# Swapping side chains on a minibinder for an HPr domain

The target is an HPr domain-containing protein from Bacteroidota.

Target sequence: MISKEYIITDPDGIHARPAANLIKIGRKFQSTIQIKKDKDPIELNSMIGLMTLGAKGGDSIMLTIEGEDELEAAQAIEDFFQNELSKP

Starting binder, the first template: MSLYEQMLIAFENRDVDGFVSIAKKLKNSKNALIIAKLAHVFILMQDDEETIKKARKLLLELAGSEDIAKKIEKEIDDMKISKPYELYKFLVSQ

Backbone model:
Amino acid sequence: MISKEYIITDPDGIHARPAANLIKIGRKFQSTIQIKKDKDPIELNSMIGLMTLGAKGGDSIMLTIEGEDELEAAQAIEDFFQNELSKP
Amino acid sequence: MSLYEQMLIAFENRDVDGFVSIAKKLKNSKNALIIAKLAHVFILMQDDEETIKKARKLLLELAGSEDIAKKIEKEIDDMKISKPYELYKFLVSQ
């Protein structure tokens, strides 16, 4: 199991197109990927889940990755946060 | 279970045939643009070209024109993810 915390830096939170790309990245792996902001984690594969998460600028989110390919999945998600969210 | 709830279940399950079928039953002048916005959110999550074509056809039909459909697509592409949540909550409460 891999857990990593990320801070949302965009004051408007995560925009729909980057969020959809993150979901598609997560679908490429066999690992279970969950996102948690406050209480109830949601599975990364759900756009409605991301919509209900309510993450905004300054919020911290916890990703939890567990499975046979968890290292590969964690790296892909790390690259996404460094490249997609930090740029636009 | 209402048709709105059934449509959102199809949306959640990525069932494009169910989503399109139910959306066509529900659409009216009051909800067409709301459903069109959800259709584009659905499209953003898909990799399958055939699924995208089916959902885009629904989006164009609900928007009523290519120009309105393009505005919806751009609006949703650039929208904060929390904005479509308000549309979802509204539909579920029906």

All structures and outcomes here are computed predictions, with no binding measurements behind them.

## 1. D77T

Binder D77, in helix 5, forms a salt bridge with target R17. Can threonine take its place?

Result: The calculation disfavors this mutant, so the template stays. T77 cannot be placed reliably, but losing the charge that pairs with R17 is a likely cause.

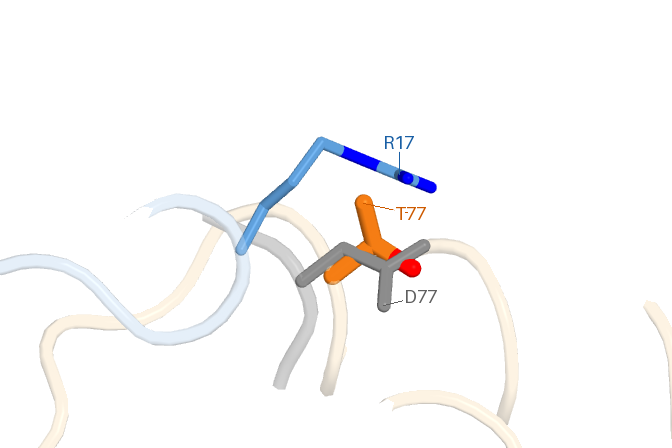
D77T beside target R17, with the old side chain gray, the new one orange and the target blue. Throughout, dashed lines are the polar contacts of just the one model drawn; a bond that most other predictions lack is treated as absent in the text.

## 2. V41L/K80P

Binder V41, in helix 3, rests against target M47, while loop residue K80 forms a salt bridge with target D12. What happens when both change?

Result: The pair is favored and becomes the template. L41 grazes target A16 and M51, and P80 still touches target D12, without the salt bridge. Proline may stiffen the loop, or leucine may fill space better, but neither swap is tested alone.

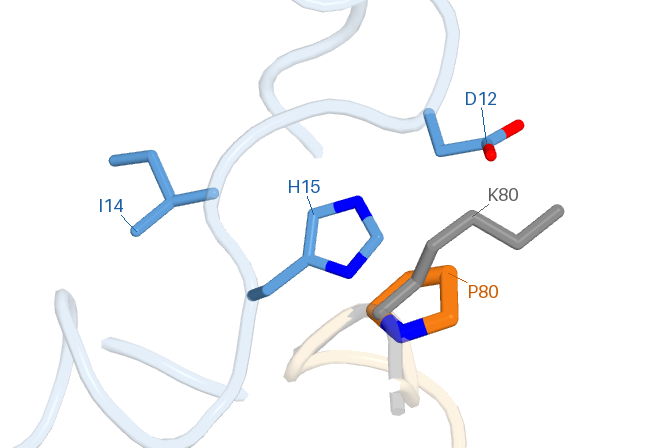
K80P with target D12, I14 and H15.

## 3. E12D

In the template, binder E12 in helix 1 lies against target I48. How does a shorter acid fare?

Result: The calculation strongly favors it, and the swap is carried forward. Binder D12 nestles against target S46 and I48, hydrogen-bonding to S46 and to the backbone of M47 and I48. Its own backbone bonds to target R27. The shorter reach probably sets the carboxylate against the exposed amide groups at the start of a target helix.

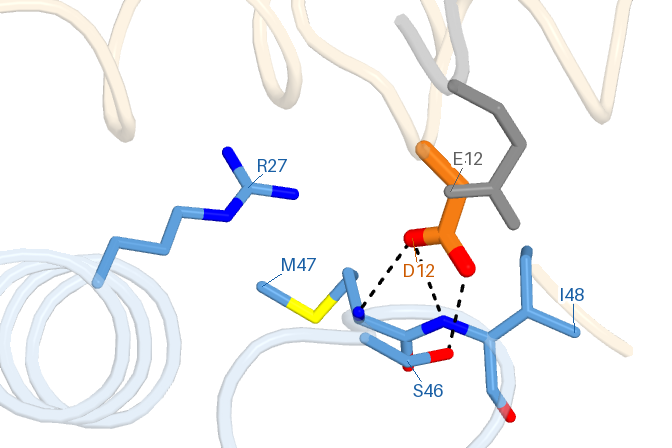
E12D with target R27, S46, M47 and I48.

## 4. L38F

Binder L38, in helix 3, has no consistent contact with the target. Does an aromatic ring here matter?

Result: This mutant is favored and becomes the template. F38 only brushes target M51, and binder L41 loses contact with target M47, so the contacts do not readily explain the gain.

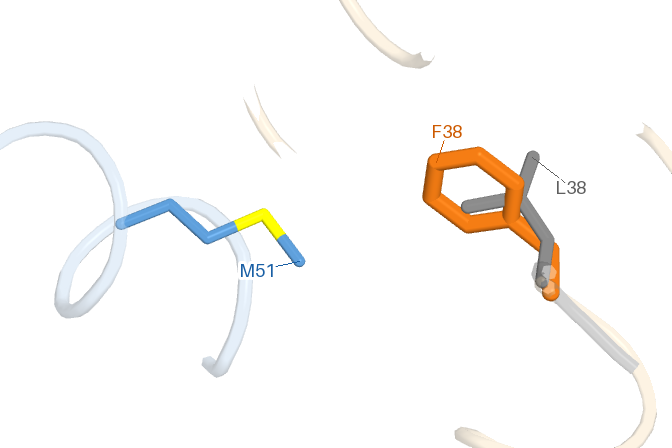
L38F with target M51.

## 5. L41M

Binder L41 lightly touches target A16 and M51. What does a flexible methionine do here?

Result: The calculation has no clear preference, and L41 stays. M41 sits more firmly against target M51, but the two hydrophobic side chains seem to serve about equally well.

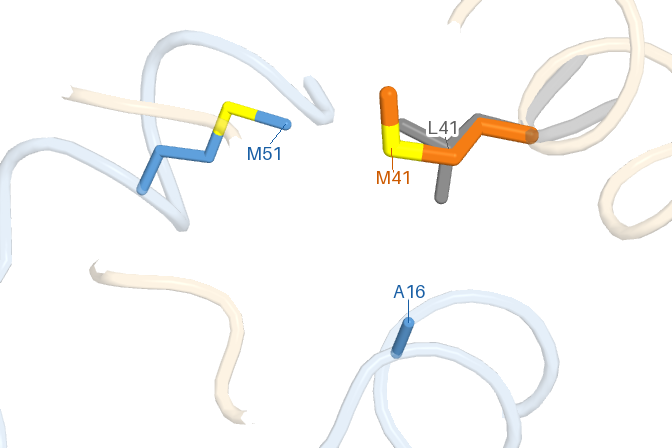
L41M with target A16 and M51.

## 6. D12I

Binder D12 hydrogen-bonds to target S46 and the backbone of M47 and I48. With those hydrophobic neighbors nearby, how does isoleucine compare?

Result: It is strongly disfavored, and the template keeps aspartate. I12 touches target I48, but its side chain cannot form hydrogen bonds, which probably accounts for the drop. Binder F11 also loses its contact with I48.

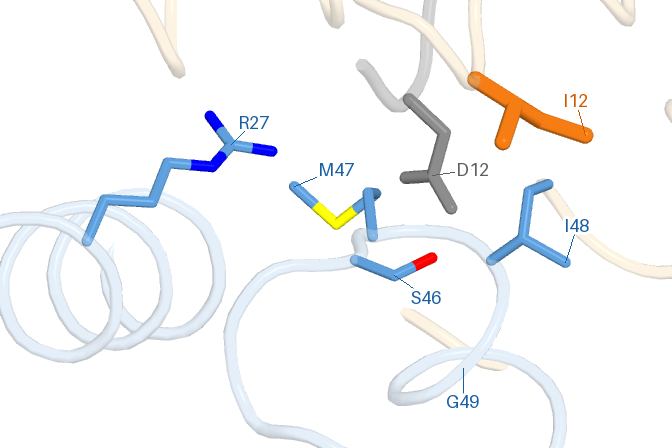
D12I with target R27 and S46 through G49.

## 7. D12K/R14K

Binder D12 bonds to the target around S46, while binder R14, in a loop, lies against the like-charged target R27. What follows from lysine at both positions?

Result: The calculation strongly disfavors the pair, and neither swap is kept. K12 retains only contact with target I48, while K14 leaves R27 and bonds to the backbone of target N45. The missing aspartate bonds are a plausible cause, though this mutant cannot separate the swaps.

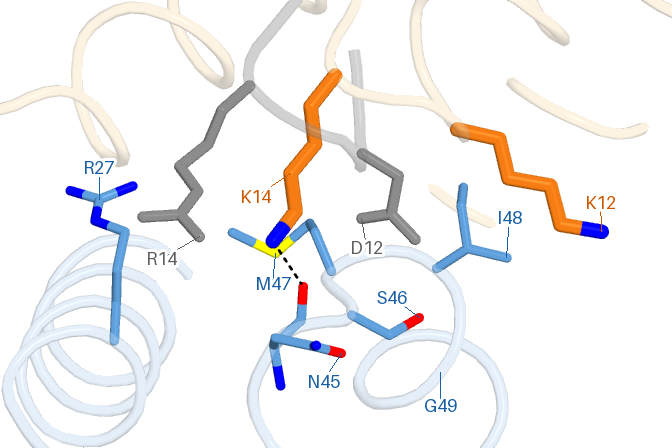
D12K/R14K with target R27 and N45 through G49.

## 8. I81S

Binder I81, in helix 6, sits among target I14, A16, A19, L50 and M51, with a backbone-to-backbone hydrogen bond to I14. Does a small polar residue suit this site?

Result: Serine is disfavored, so I81 remains. S81 keeps the backbone bond and adds a side-chain bond to the backbone of target I14, but the nonpolar contacts disappear. The added bond apparently cannot pay for vacating a hydrophobic pocket.

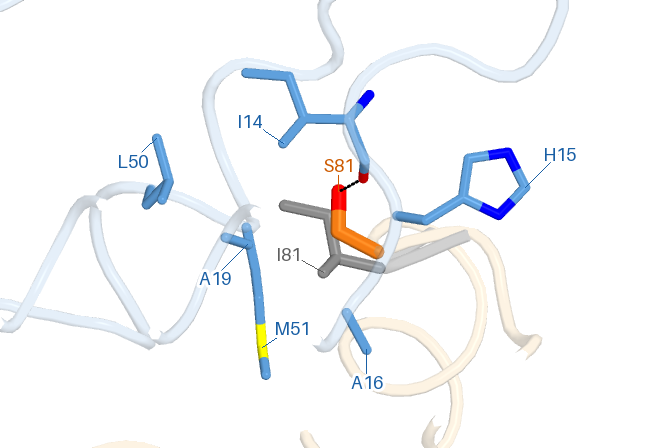
I81S with target I14, H15, A16, A19, L50 and M51.

## 9. D12Y

The carboxylate of binder D12 bonds to target S46 and the adjoining backbone. Can tyrosine, with its hydroxyl, play that role?

Result: The mutant is strongly disfavored and set aside. Y12 leans on target I48 and makes none of those bonds. Its long, rigid side chain probably cannot bring the hydroxyl to where the carboxylate sits.

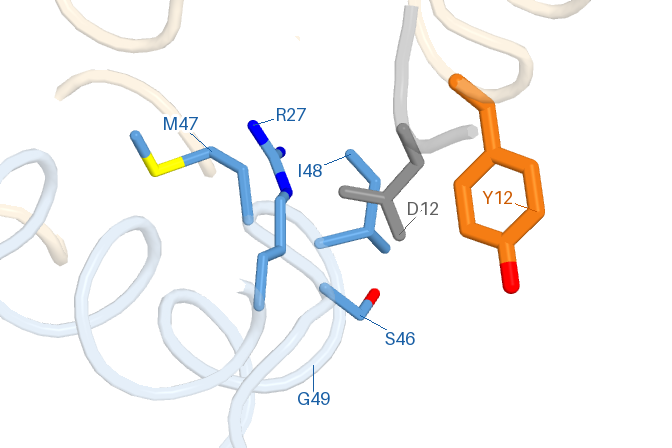
D12Y with target R27 and S46 through G49.

## 10. D12K

Binder D12 engages target R27, S46, M47 and I48. How does lysine fare here when binder R14 is left in place?

Result: The calculation strongly disfavors it, leaving the template unchanged. K12 finds no lasting contact with the target, and a positive charge is probably a poor partner for the backbone amides there. This swap alone could account for the drop in mutant 7.

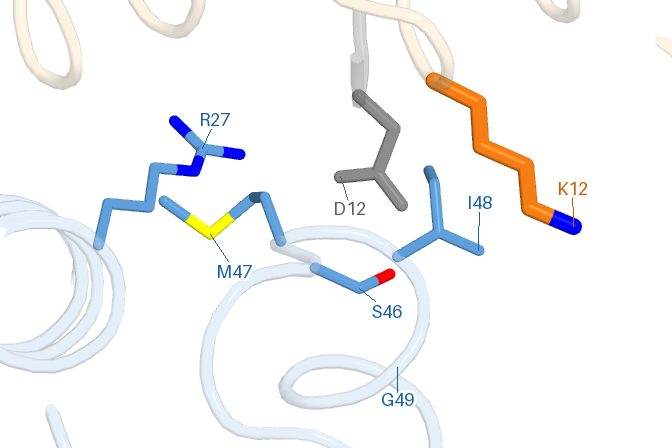
D12K with target R27 and S46 through G49.

## 11. P84L

Binder P84, in helix 6, touches target M51. What is the effect of leucine?

Result: Leucine is favored by the calculation and joins the template. L84 also touches M51, while binder L41 gains contact with target M47 and binder I81 loses contact with target A16. Leucine may suit the helix better or fit the methionine more closely, though the contacts do not settle this.

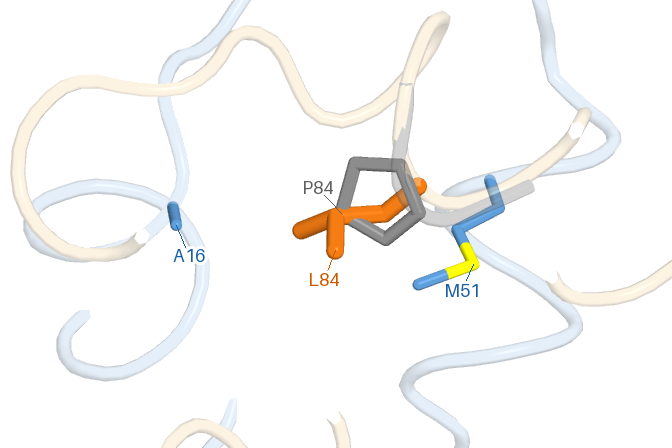
P84L with target A16 and M51.

## 12. R14E

Binder R14 holds its positive charge close to target R27. What does reversing the charge do?

Result: The outcome is essentially unchanged, and R14 stays. E14 does form a salt bridge with R27. Water may screen the charges at this loop, so that neither attraction nor repulsion counts for much.

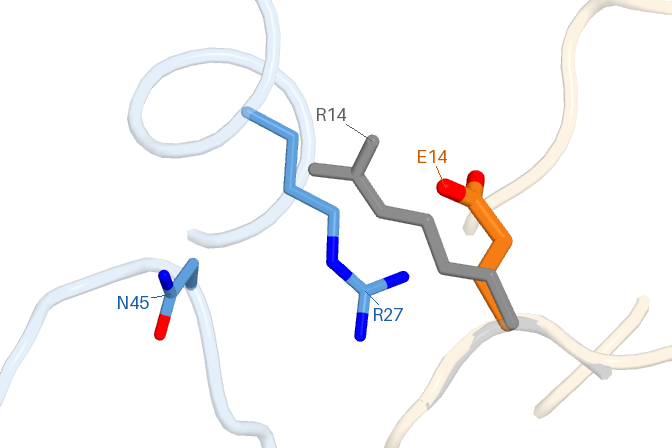
R14E with target R27 and N45.

## 13. I81V

Binder I81 now contacts target I14, A19, L50 and M51. How does the slightly smaller valine compare?

Result: The calculation rates the two about level, so the template keeps I81. V81 holds the backbone bond to target I14 and touches I14 and M51, while binder L84 picks up target A16. Taken with the serine mutant, this suggests that hydrophobic character matters more than exact size.

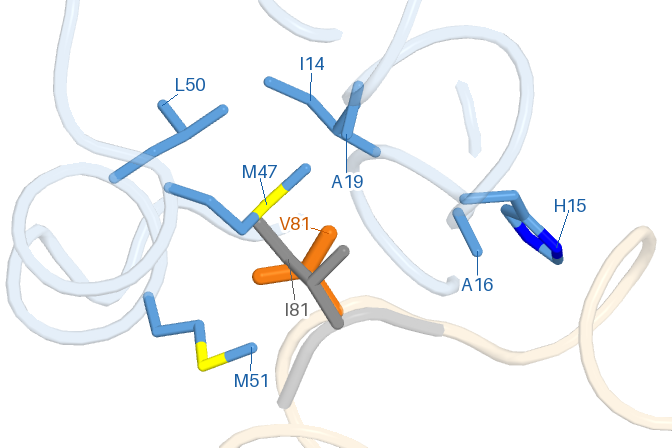
I81V with target residues including I14, A16, A19, L50 and M51.

## 14. F11V

Binder F11, in helix 1, lies across target M47 and I48. Is valine enough here?

Result: This swap is disfavored, and F11 is retained. V11 makes no steady contact with the target, probably because it is too short to reach the surface that the ring covers.

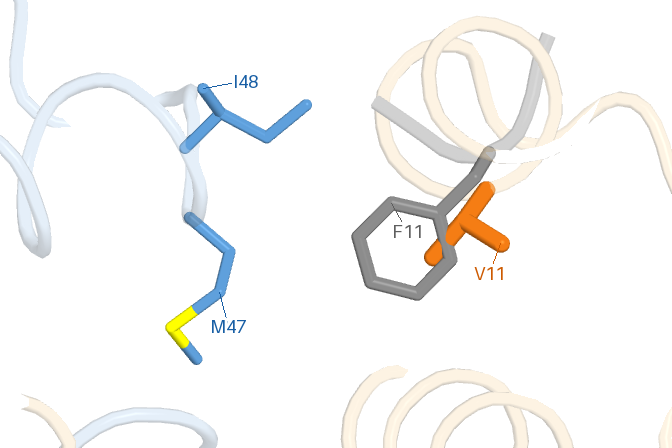
F11V with target M47 and I48.

## 15. Y88V

Binder Y88, in helix 6, rests on target I48. What happens when this ring gives way to valine?

Result: The mutant is neither favored nor disfavored, and Y88 stays. V88 just grazes target M51, while binder L8 comes into contact with target I48 and may partly stand in for the ring.

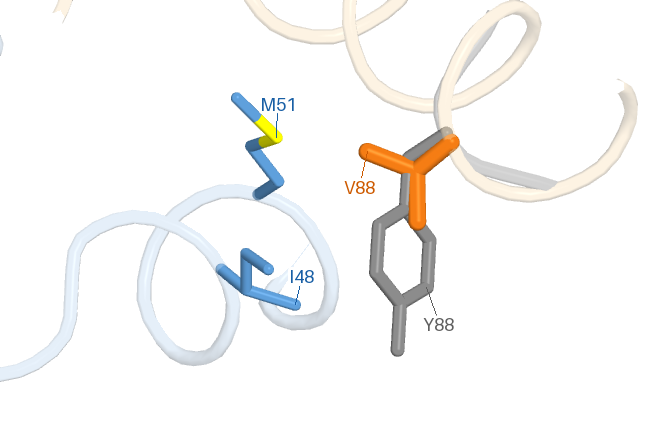
Y88V with target I48 and M51.

## 16. Y88S

Binder Y88 offers target I48 a broad aromatic surface. How does a small polar serine compare?

Result: The calculation sees little difference, and the template stands. S88 has no regular target contact, while binder I81 gains one with target A16. Since both valine and serine are tolerated, the contact made by Y88 appears dispensable.

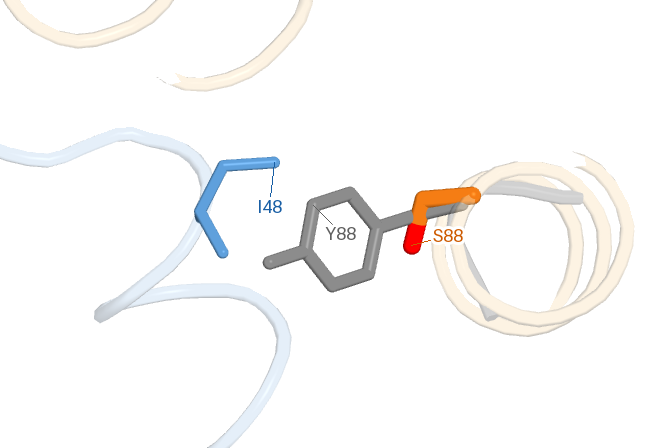
Y88S with target I48.

## The final design and what the target asks of a binder

The best design overall is mutant 11, which carries E12D/L38F/V41L/K80P/P84L. The calculation strongly favors it over the start and predicts its interface with confidence.

Final sequence: MSLYEQMLIAFDNRDVDGFVSIAKKLKNSKNALIIAKFAHLFILMQDDEETIKKARKLLLELAGSEDIAKKIEKEIDDMPISKLYELYKFLVSQ

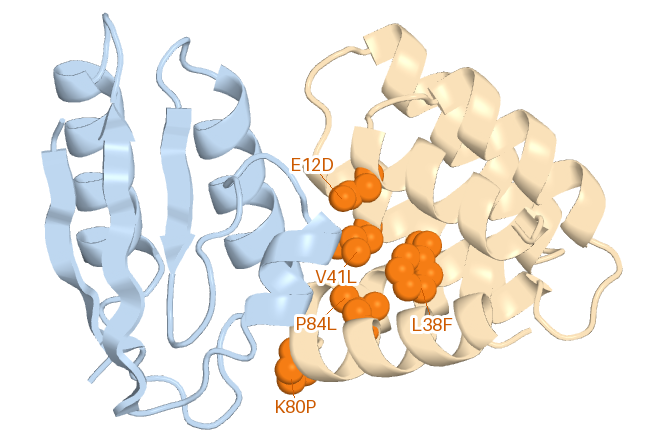
The final complex, with the target pale blue, the binder pale orange and side chains that differ from the start as orange spheres.

Above all, the predictions favor aspartate at binder position 12, where it bonds to target S46 and the backbone of M47 and I48. Glutamate, isoleucine, tyrosine and lysine all fall far behind, suggesting that both charge and length matter. An acid is also preferred over threonine at binder position 77, opposite target R17.

Over the target's nonpolar surface, they favor hydrophobic binder residues with enough reach: phenylalanine at 11 for target M47 and I48, isoleucine or valine at 81 for target I14 and M51, and leucine over proline at 84, also for M51. Binder F38 is favored for unclear reasons, and L41 and P80 are supported only as a pair.

There is more freedom at binder positions 14 and 88, and methionine can replace leucine at 41. The swaps to avoid, by these predictions, are those that give up the aspartate at binder position 12, remove the charge at 77, shrink the side chain at 11 or put a small polar residue at 81.